Scientist: The target is bacterial thioredoxin: MGERATLVQFSTAFCQPCRATRRILDEVAGMVAGVTHVEVDAEARLDLVRRLGVMRTPTVLVLDAAGRVTRRASGQPRKADVIAALGDAVP

The starting minibinder is: NEEERERERTMSVKEFIEKFKEYLRREGIPEKKVERMEKVLKRAIEDDGYEEEITFSAVKDLIFAVIGLFNPDPDDAENMAKNLYESLRAQ

Predicted starting complex, target first:
Amino acid sequence: MGERATLVQFSTAFCQPCRATRRILDEVAGMVAGVTHVEVDAEARLDLVRRLGVMRTPTVLVLDAAGRVTRRASGQPRKADVIAALGDAVP
Amino acid sequence: NEEERERERTMSVKEFIEKFKEYLRREGIPEKKVERMEKVLKRAIEDDGYEEEITFSAVKDLIFAVIGLFNPDPDDAENMAKNLYESLRAQ
């Protein structure tokens, strides 16, 4: 969990857009101190997938410092949208 | 009602898994991906507490969850899941 925010990505091994999403999230997490990118293997955590209503991969959740979901994106996000979403999560 | 009674019906877990795999192969899913989806399905069945028999309500939920996870096109994923579920109901 990132000190200020966490970018959580749900992915599978057979998800082509997940690779591009990983690159975007790694880049954005590197721009902002205290932000961590965490990748969840949806194959291993179908319990979380079902509980959180993750209907496709990639899915990105933006968590604040308390671990609360402040934004979600289904499908490959735009970098600008990820940056904007971090503004909501980071005090 | 008739829909509610049908959802409470059960089928064999073994048969469900085999029909799930057969359907994916018919849809042209590569065997490597079929095997990964099967692994996820089996784990979810076990985590939900089903051993020998599984309700059609649970069958529906699991089909949609697993197919949705591995198919990035939400409309195609929904159509695939519906077609499989309806074929199992109709048998």

Colleague: All structures and outcomes here come from computation, not measurement.

Scientist: The binder gets arginine in place of Val40, isoleucine in place of Val66 and glutamate in place of Gly68, whose contacts are unknown because the start has no reliable pose. Does predicted binding go down?

Colleague: Yes, so the start remains our baseline. There is still no dependable pose to explain why.

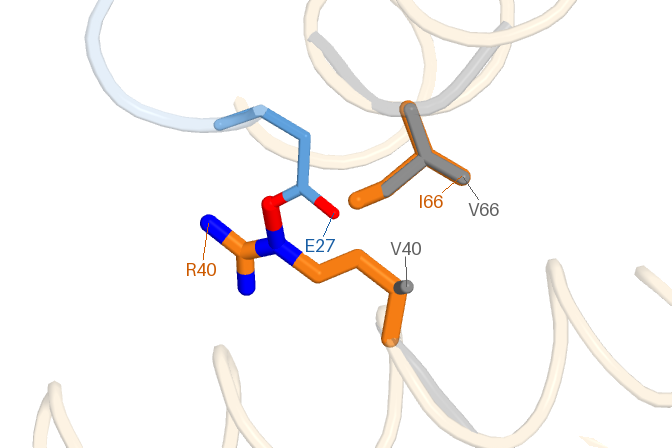
Arginine and isoleucine in place of Val40 and Val66, with target Glu27, the old binder overlaid on the new pose (old side chains gray, new orange, target residues blue). Throughout, dashed lines are the polar contacts of just the one model drawn; a bond that most other predictions lack is treated as absent in the text.

Scientist: Take leucine in place of Arg36, glutamate in place of Ala44 and tyrosine in place of Leu69, again with unknown contacts. Is that neutral for predicted binding?

Colleague: No, it's detrimental, and the baseline stays. This design cannot be placed reliably either, leaving the cause open.

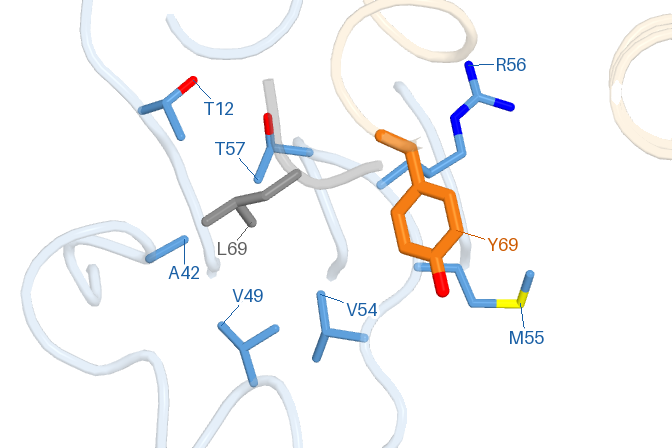
Tyrosine in place of Leu69, with target Thr12, Val49 and Arg56.

Scientist: Next come alanine in place of Lys32, histidine in place of Arg36 and tryptophan in place of Pro74, none with known partners. Would dropping this design mean missing a better predicted binder?

Colleague: Yes, it becomes the baseline. Binder His36 lies against target Phe14 and hydrogen-bonds to target Glu43. Binder Trp74 meets target Arg56 and Ser74, with a backbone hydrogen bond to the arginine, while Ala32 finds no steady partner. Either patch might settle the pose, but no single replacement can take the credit.

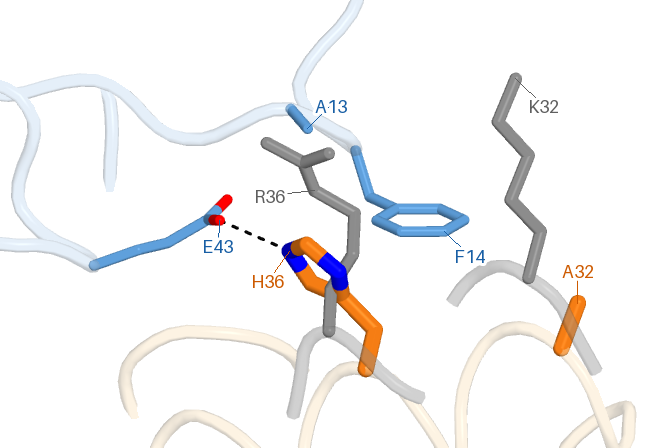
Histidine and alanine in place of Arg36 and Lys32, with target Phe14 and Glu43.

Scientist: Binder Asp48 forms a salt bridge with target Arg50, which binder Ala65 also touches. Are glutamate in place of Asp48 and glycine in place of Ala65 a gain, a loss or neutral?

Colleague: A predicted loss, so neither stays. The pose becomes uncertain. Glycine may loosen helix 4, or the longer acid may suit the bridge less well.

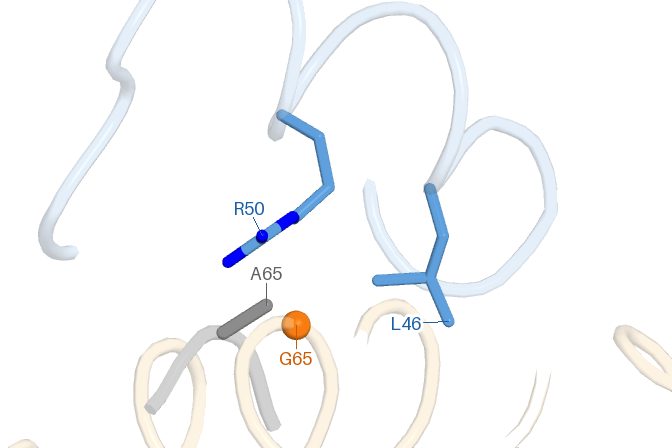
Glycine in place of Ala65, with target Leu46 and Arg50.

Scientist: Give me a call on leucine in place of Ala44, which only grazes target Leu46: keep, cut or indifferent?

Colleague: Keep; predicted binding improves greatly, making this the baseline. From helix 3, the leucine reaches target Leu46 and Arg50, probably filling space that alanine leaves empty. Binder Val40 and Arg43 now also meet target Leu46, and binder Ala32 meets target Phe14, though binder Ala65 loses target Arg50.

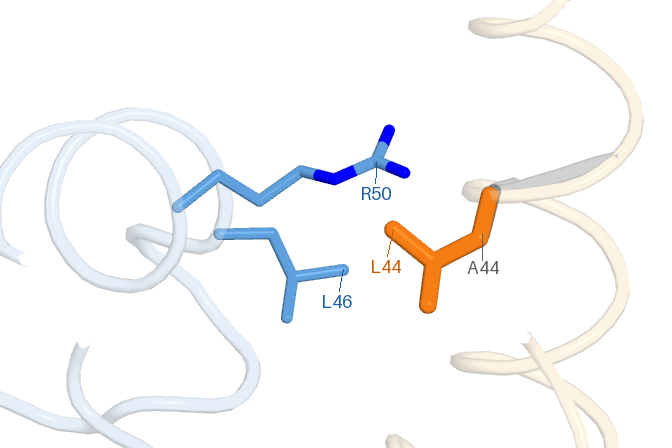
Leucine in place of Ala44, with target Leu46 and Arg50, the old binder overlaid on the new pose.

Scientist: With serine in place of Phe70, which rests against target Thr12 and Glu43, does predicted binding fall?

Colleague: Yes, sharply, so phenylalanine stays. No reliable pose remains, suggesting that the large ring provides an anchor that a small polar side chain cannot.

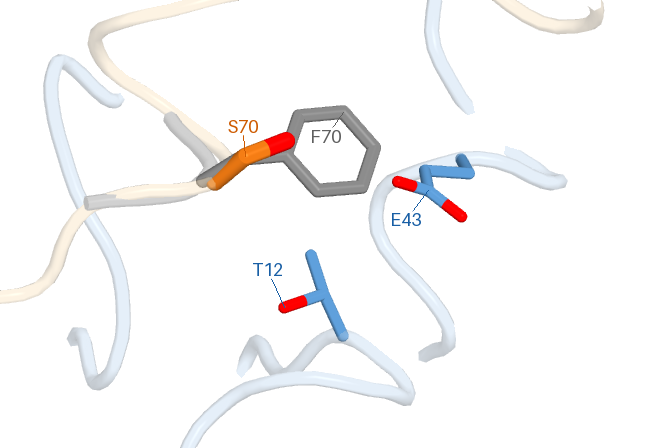
Serine in place of Phe70, with target Thr12 and Glu43.

Scientist: Binder Ala32 touches target Phe14, and binder Arg43 touches target Leu46. Are valine in place of Ala32 and isoleucine in place of Arg43 neutral?

Colleague: Yes, predicted binding is about level, and the baseline stands. Both keep their partners, so isoleucine may simply substitute for arginine's hydrocarbon stem.

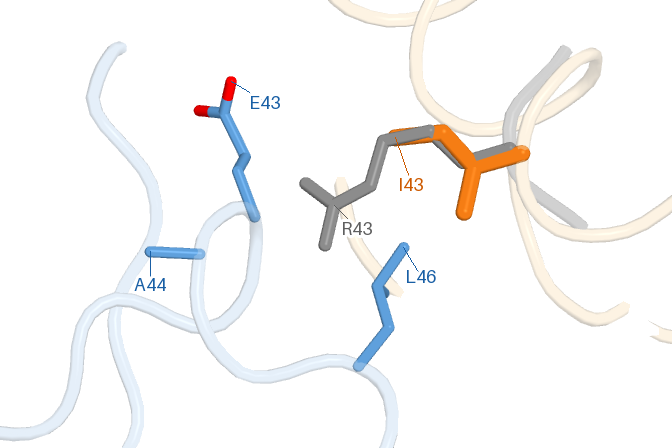
Isoleucine in place of binder Arg43, with target Glu43 and Leu46.

Scientist: I'm tempted to skip glutamate in place of Asp61 with leucine in place of Ala65, as neither old residue steadily touches the target. Would I miss a better binder?

Colleague: By prediction, yes, and both join the baseline. Binder Glu61 forms a salt bridge with target Arg50, while binder Leu65 contacts target Arg50 and Met55. Longer side chains plausibly close the gap from helix 4, though their contributions can't be separated.

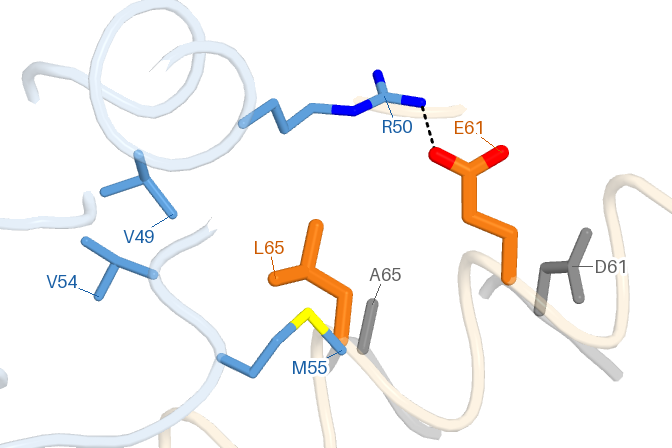
Leucine and glutamate in place of Ala65 and Asp61, with target Arg50 and Met55.

Scientist: Consider isoleucine in place of Val40, leucine in place of Phe64 and glutamine in place of Leu69. The valine touches target Glu43 and Leu46, and the phenylalanine brushes target Met55. Leu69 sits against target Val49 and Arg56, with backbone hydrogen bonds to target Thr12 and Thr57. Gain, loss or neutral?

Colleague: A large predicted loss, so none stays. Binder Gln69 retains those bonds and adds one to the backbone of target Val54, but loses the packing. Binder Ile40 loses target Leu46, while binder Leu64 and Trp74 settle against target Met55. Lost nonpolar contact may outweigh these additions.

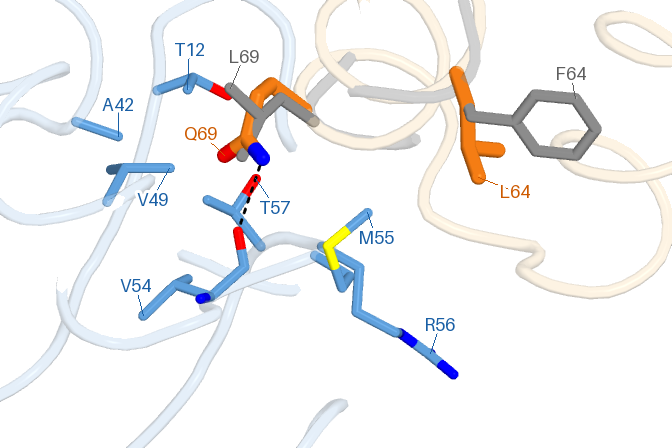
Glutamine and leucine in place of Leu69 and Phe64, with target Val49, Val54 and Met55.

Scientist: Keep, cut or indifferent for glutamate in place of Val40, beside target Glu43 and Leu46?

Colleague: Cut; predicted binding worsens greatly. The new acid loses target Leu46 and sits close to target Glu43, so repulsion between negative charges is a likely cause.

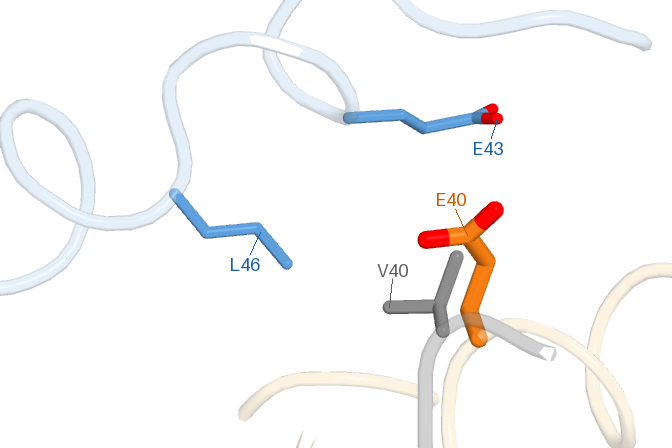
Glutamate in place of Val40, with target Glu43 and Leu46.

Scientist: Binder Leu44 contacts target Leu46 and Arg50, and binder Trp74 covers target Arg56, Ser74 and Gly75. With glutamate in place of Leu44 and glutamine in place of Trp74, does predicted binding drop?

Colleague: Yes, steeply, and the baseline holds. The glutamate gains a salt bridge to target Arg50, and the glutamine a hydrogen bond to target Arg56. However, binder Val40 loses target Leu46, and binder Leu65 loses target Met55. The polar links apparently cannot repay the lost hydrophobic packing.

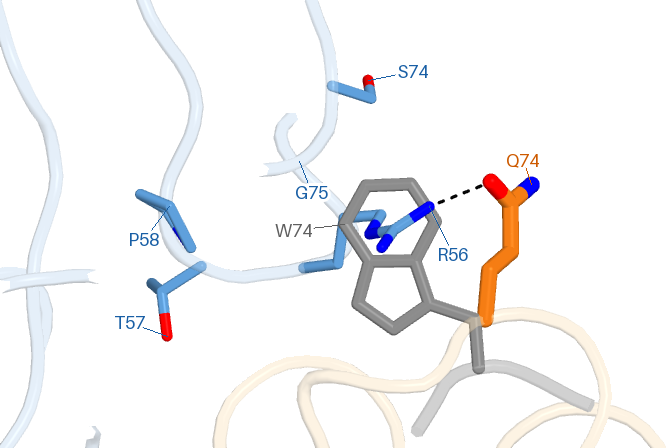
Glutamine in place of Trp74, with target Arg56, Ser74 and Gly75.

Scientist: In this baseline, binder Arg43 hydrogen-bonds to the backbone of target Glu43, and binder Val40 touches target Glu43 and Leu46. Are asparagine in place of Val40 and phenylalanine in place of Arg43 neutral?

Colleague: No, they're predicted to be detrimental and are left out. Both touch target Leu46, and the asparagine hydrogen-bonds to target Glu43, but arginine's bond disappears. That loss, or the cost of partly burying an amide, may be responsible.

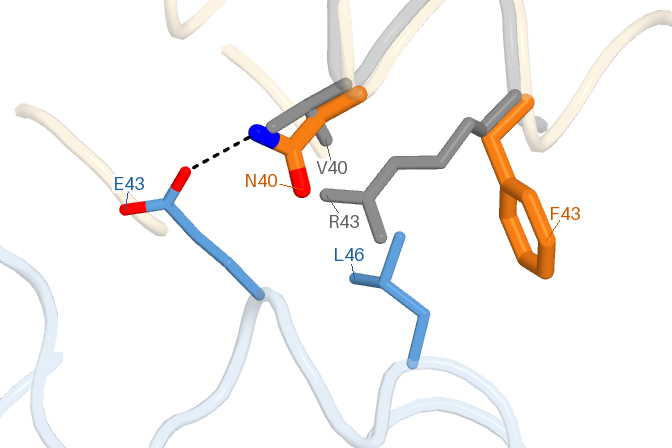
Asparagine and phenylalanine in place of Val40 and Arg43, with target Glu43 and Leu46.

Scientist: Now pair phenylalanine in place of that same Arg43 with glutamine in place of Phe70, the ring against target Thr12 and Glu43. Would discarding this cost me a better binder?

Colleague: No, drop it; predicted binding declines severely. Binder Phe43 again meets target Leu46, while binder Gln70 trades packing for a hydrogen bond to target Glu43. As with serine, the missing ring is the likely problem.

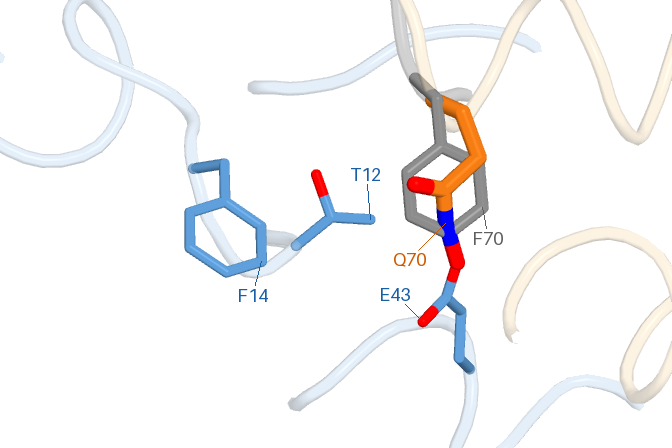
Glutamine in place of Phe70, with target Thr12, Phe14 and Glu43.

Scientist: How would you label lysine in place of His36, which touches target Phe14 and hydrogen-bonds to target Glu43: gain, loss or neutral?

Colleague: Neutral in the prediction, so histidine stays. Lysine lies along target Ala13 and Phe14 and forms a salt bridge with target Glu43, apparently doing much the same job.

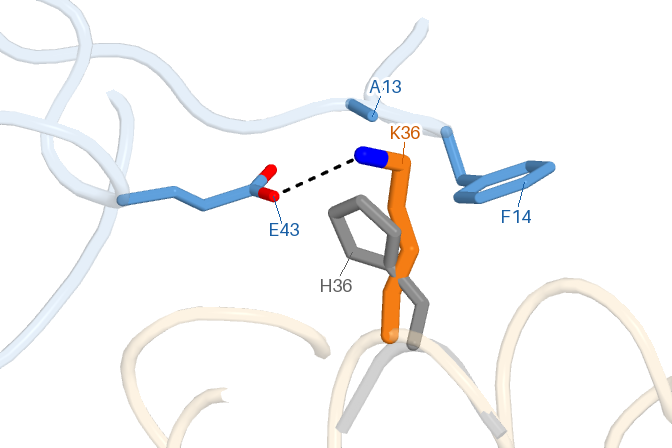
Lysine in place of His36, with target Ala13, Phe14 and Glu43.

Scientist: Binder Lys33 touches target Phe14, and binder Trp74 spans target Arg56, Ser74 and Gly75. What's your call on glutamine in place of Lys33 with alanine in place of Trp74?

Colleague: Indifferent; predicted binding is flat, and the baseline stays. The glutamine has no lasting contact, and the alanine keeps only target Arg56. Tryptophan's wider reach seems dispensable.

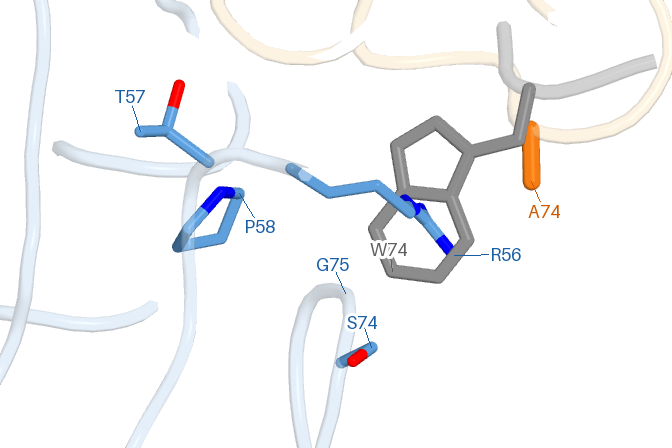
Alanine in place of Trp74, with target Arg56, Ser74 and Gly75.

Scientist: Binder Leu44 rests on target Leu46 and Arg50, while binder Gly68 skims target Met55, Arg56 and Thr57. Do tyrosine in place of Leu44 and methionine in place of Gly68 lower predicted binding?

Colleague: Yes, greatly, so neither is kept. Tyrosine retains leucine's partners, and methionine makes little contact. But binder Leu65 loses target Arg50, and binder Leu69 loses target Val49 and its backbone bond to target Thr12. The added bulk may displace helix 4.

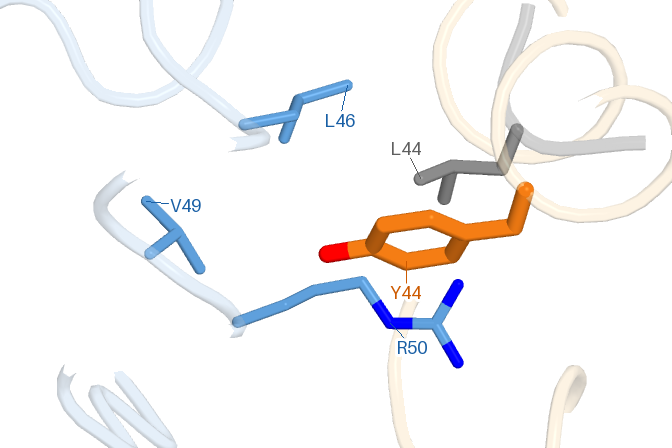
Tyrosine in place of Leu44, with target Leu46, Val49 and Arg50.

Scientist: Binder Leu69 nestles against target Val49 and Arg56, with backbone bonds to target Thr12 and Thr57. Is lysine in place of Leu69 neutral?

Colleague: No, it's predicted to be highly detrimental, and leucine stays. The design has no trustworthy pose, perhaps because a positive charge suits neither the nonpolar valine nor the nearby arginine.

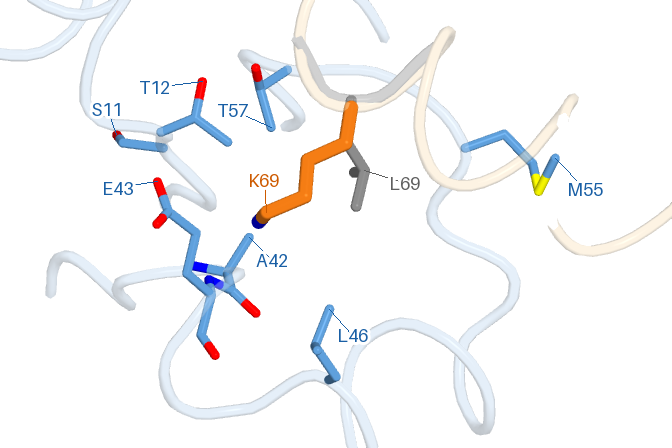
Lysine in place of Leu69, overlaid on the earlier pose, with target Thr12, Met55 and Thr57.

Scientist: Take alanine in place of Val40, which touches target Glu43 and Leu46, and proline in place of Trp74, which covers target Arg56, Ser74 and Gly75. Would skipping this mean missing a better binder?

Colleague: Yes, keep both; predicted binding improves. Binder Ala40 only brushes target Leu46, and the restored Pro74 rests on target Arg56. These reduced contacts don't explain the gain.

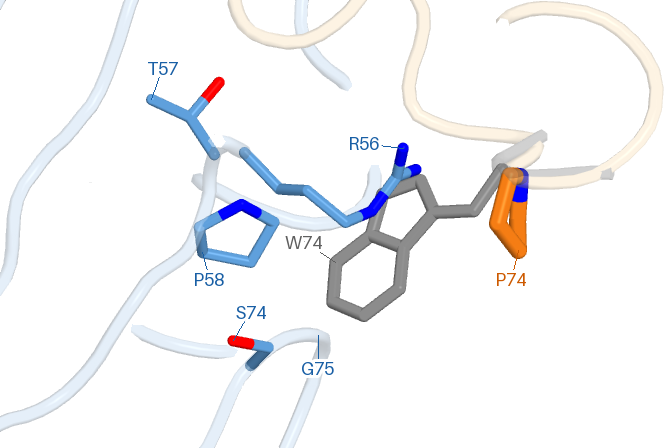
Proline in place of Trp74, with target Arg56, Ser74 and Gly75.

Scientist: Which design is best overall?

Colleague: That last one, with a confident pose and far better predicted binding than the start: NEEERERERTMSVKEFIEKFKEYLRREGIPEAKVEHMEKALKRLIEDDGYEEEITFSAVKELIFLVIGLFNPDPDDAENMAKNLYESLRAQ

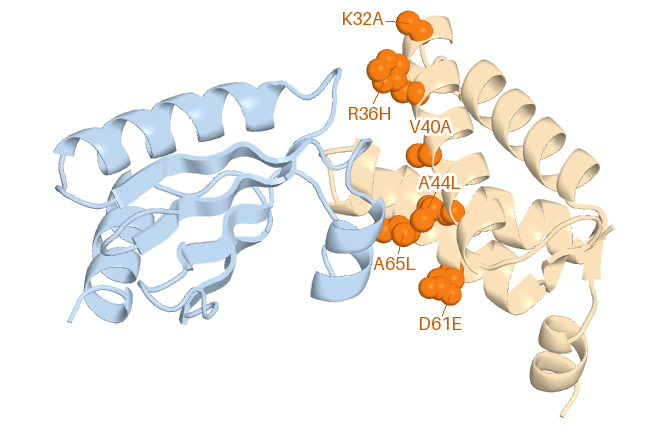
The final complex, with the target pale blue, the binder pale orange and side chains that differ from the start as orange spheres.

Scientist: What does this target want from a binder?

Colleague: The predictions favor hydrophobic anchors: binder Leu44 against target Leu46 and Arg50, binder Leu69 against target Val49 and Arg56, and binder Phe70 against target Thr12 and Glu43. Backbone hydrogen bonds tie binder Leu69 and Pro72 to the target's loops.

Around target Arg50, they favor the binder's acidic Asp48 and Glu61 alongside nonpolar Leu65. Histidine or lysine at binder position 36 suits target Phe14 and Glu43, and compact side chains suffice at binder positions 40 and 74.

In the binder, they disfavor an acid at 40, lysine at 69 and polar substitutes for the ring at 70. Glutamate or tyrosine at 44 also looks unfavorable, though each appears only with other replacements. Overall, new polar bonds don't seem to make up for lost packing at the anchors.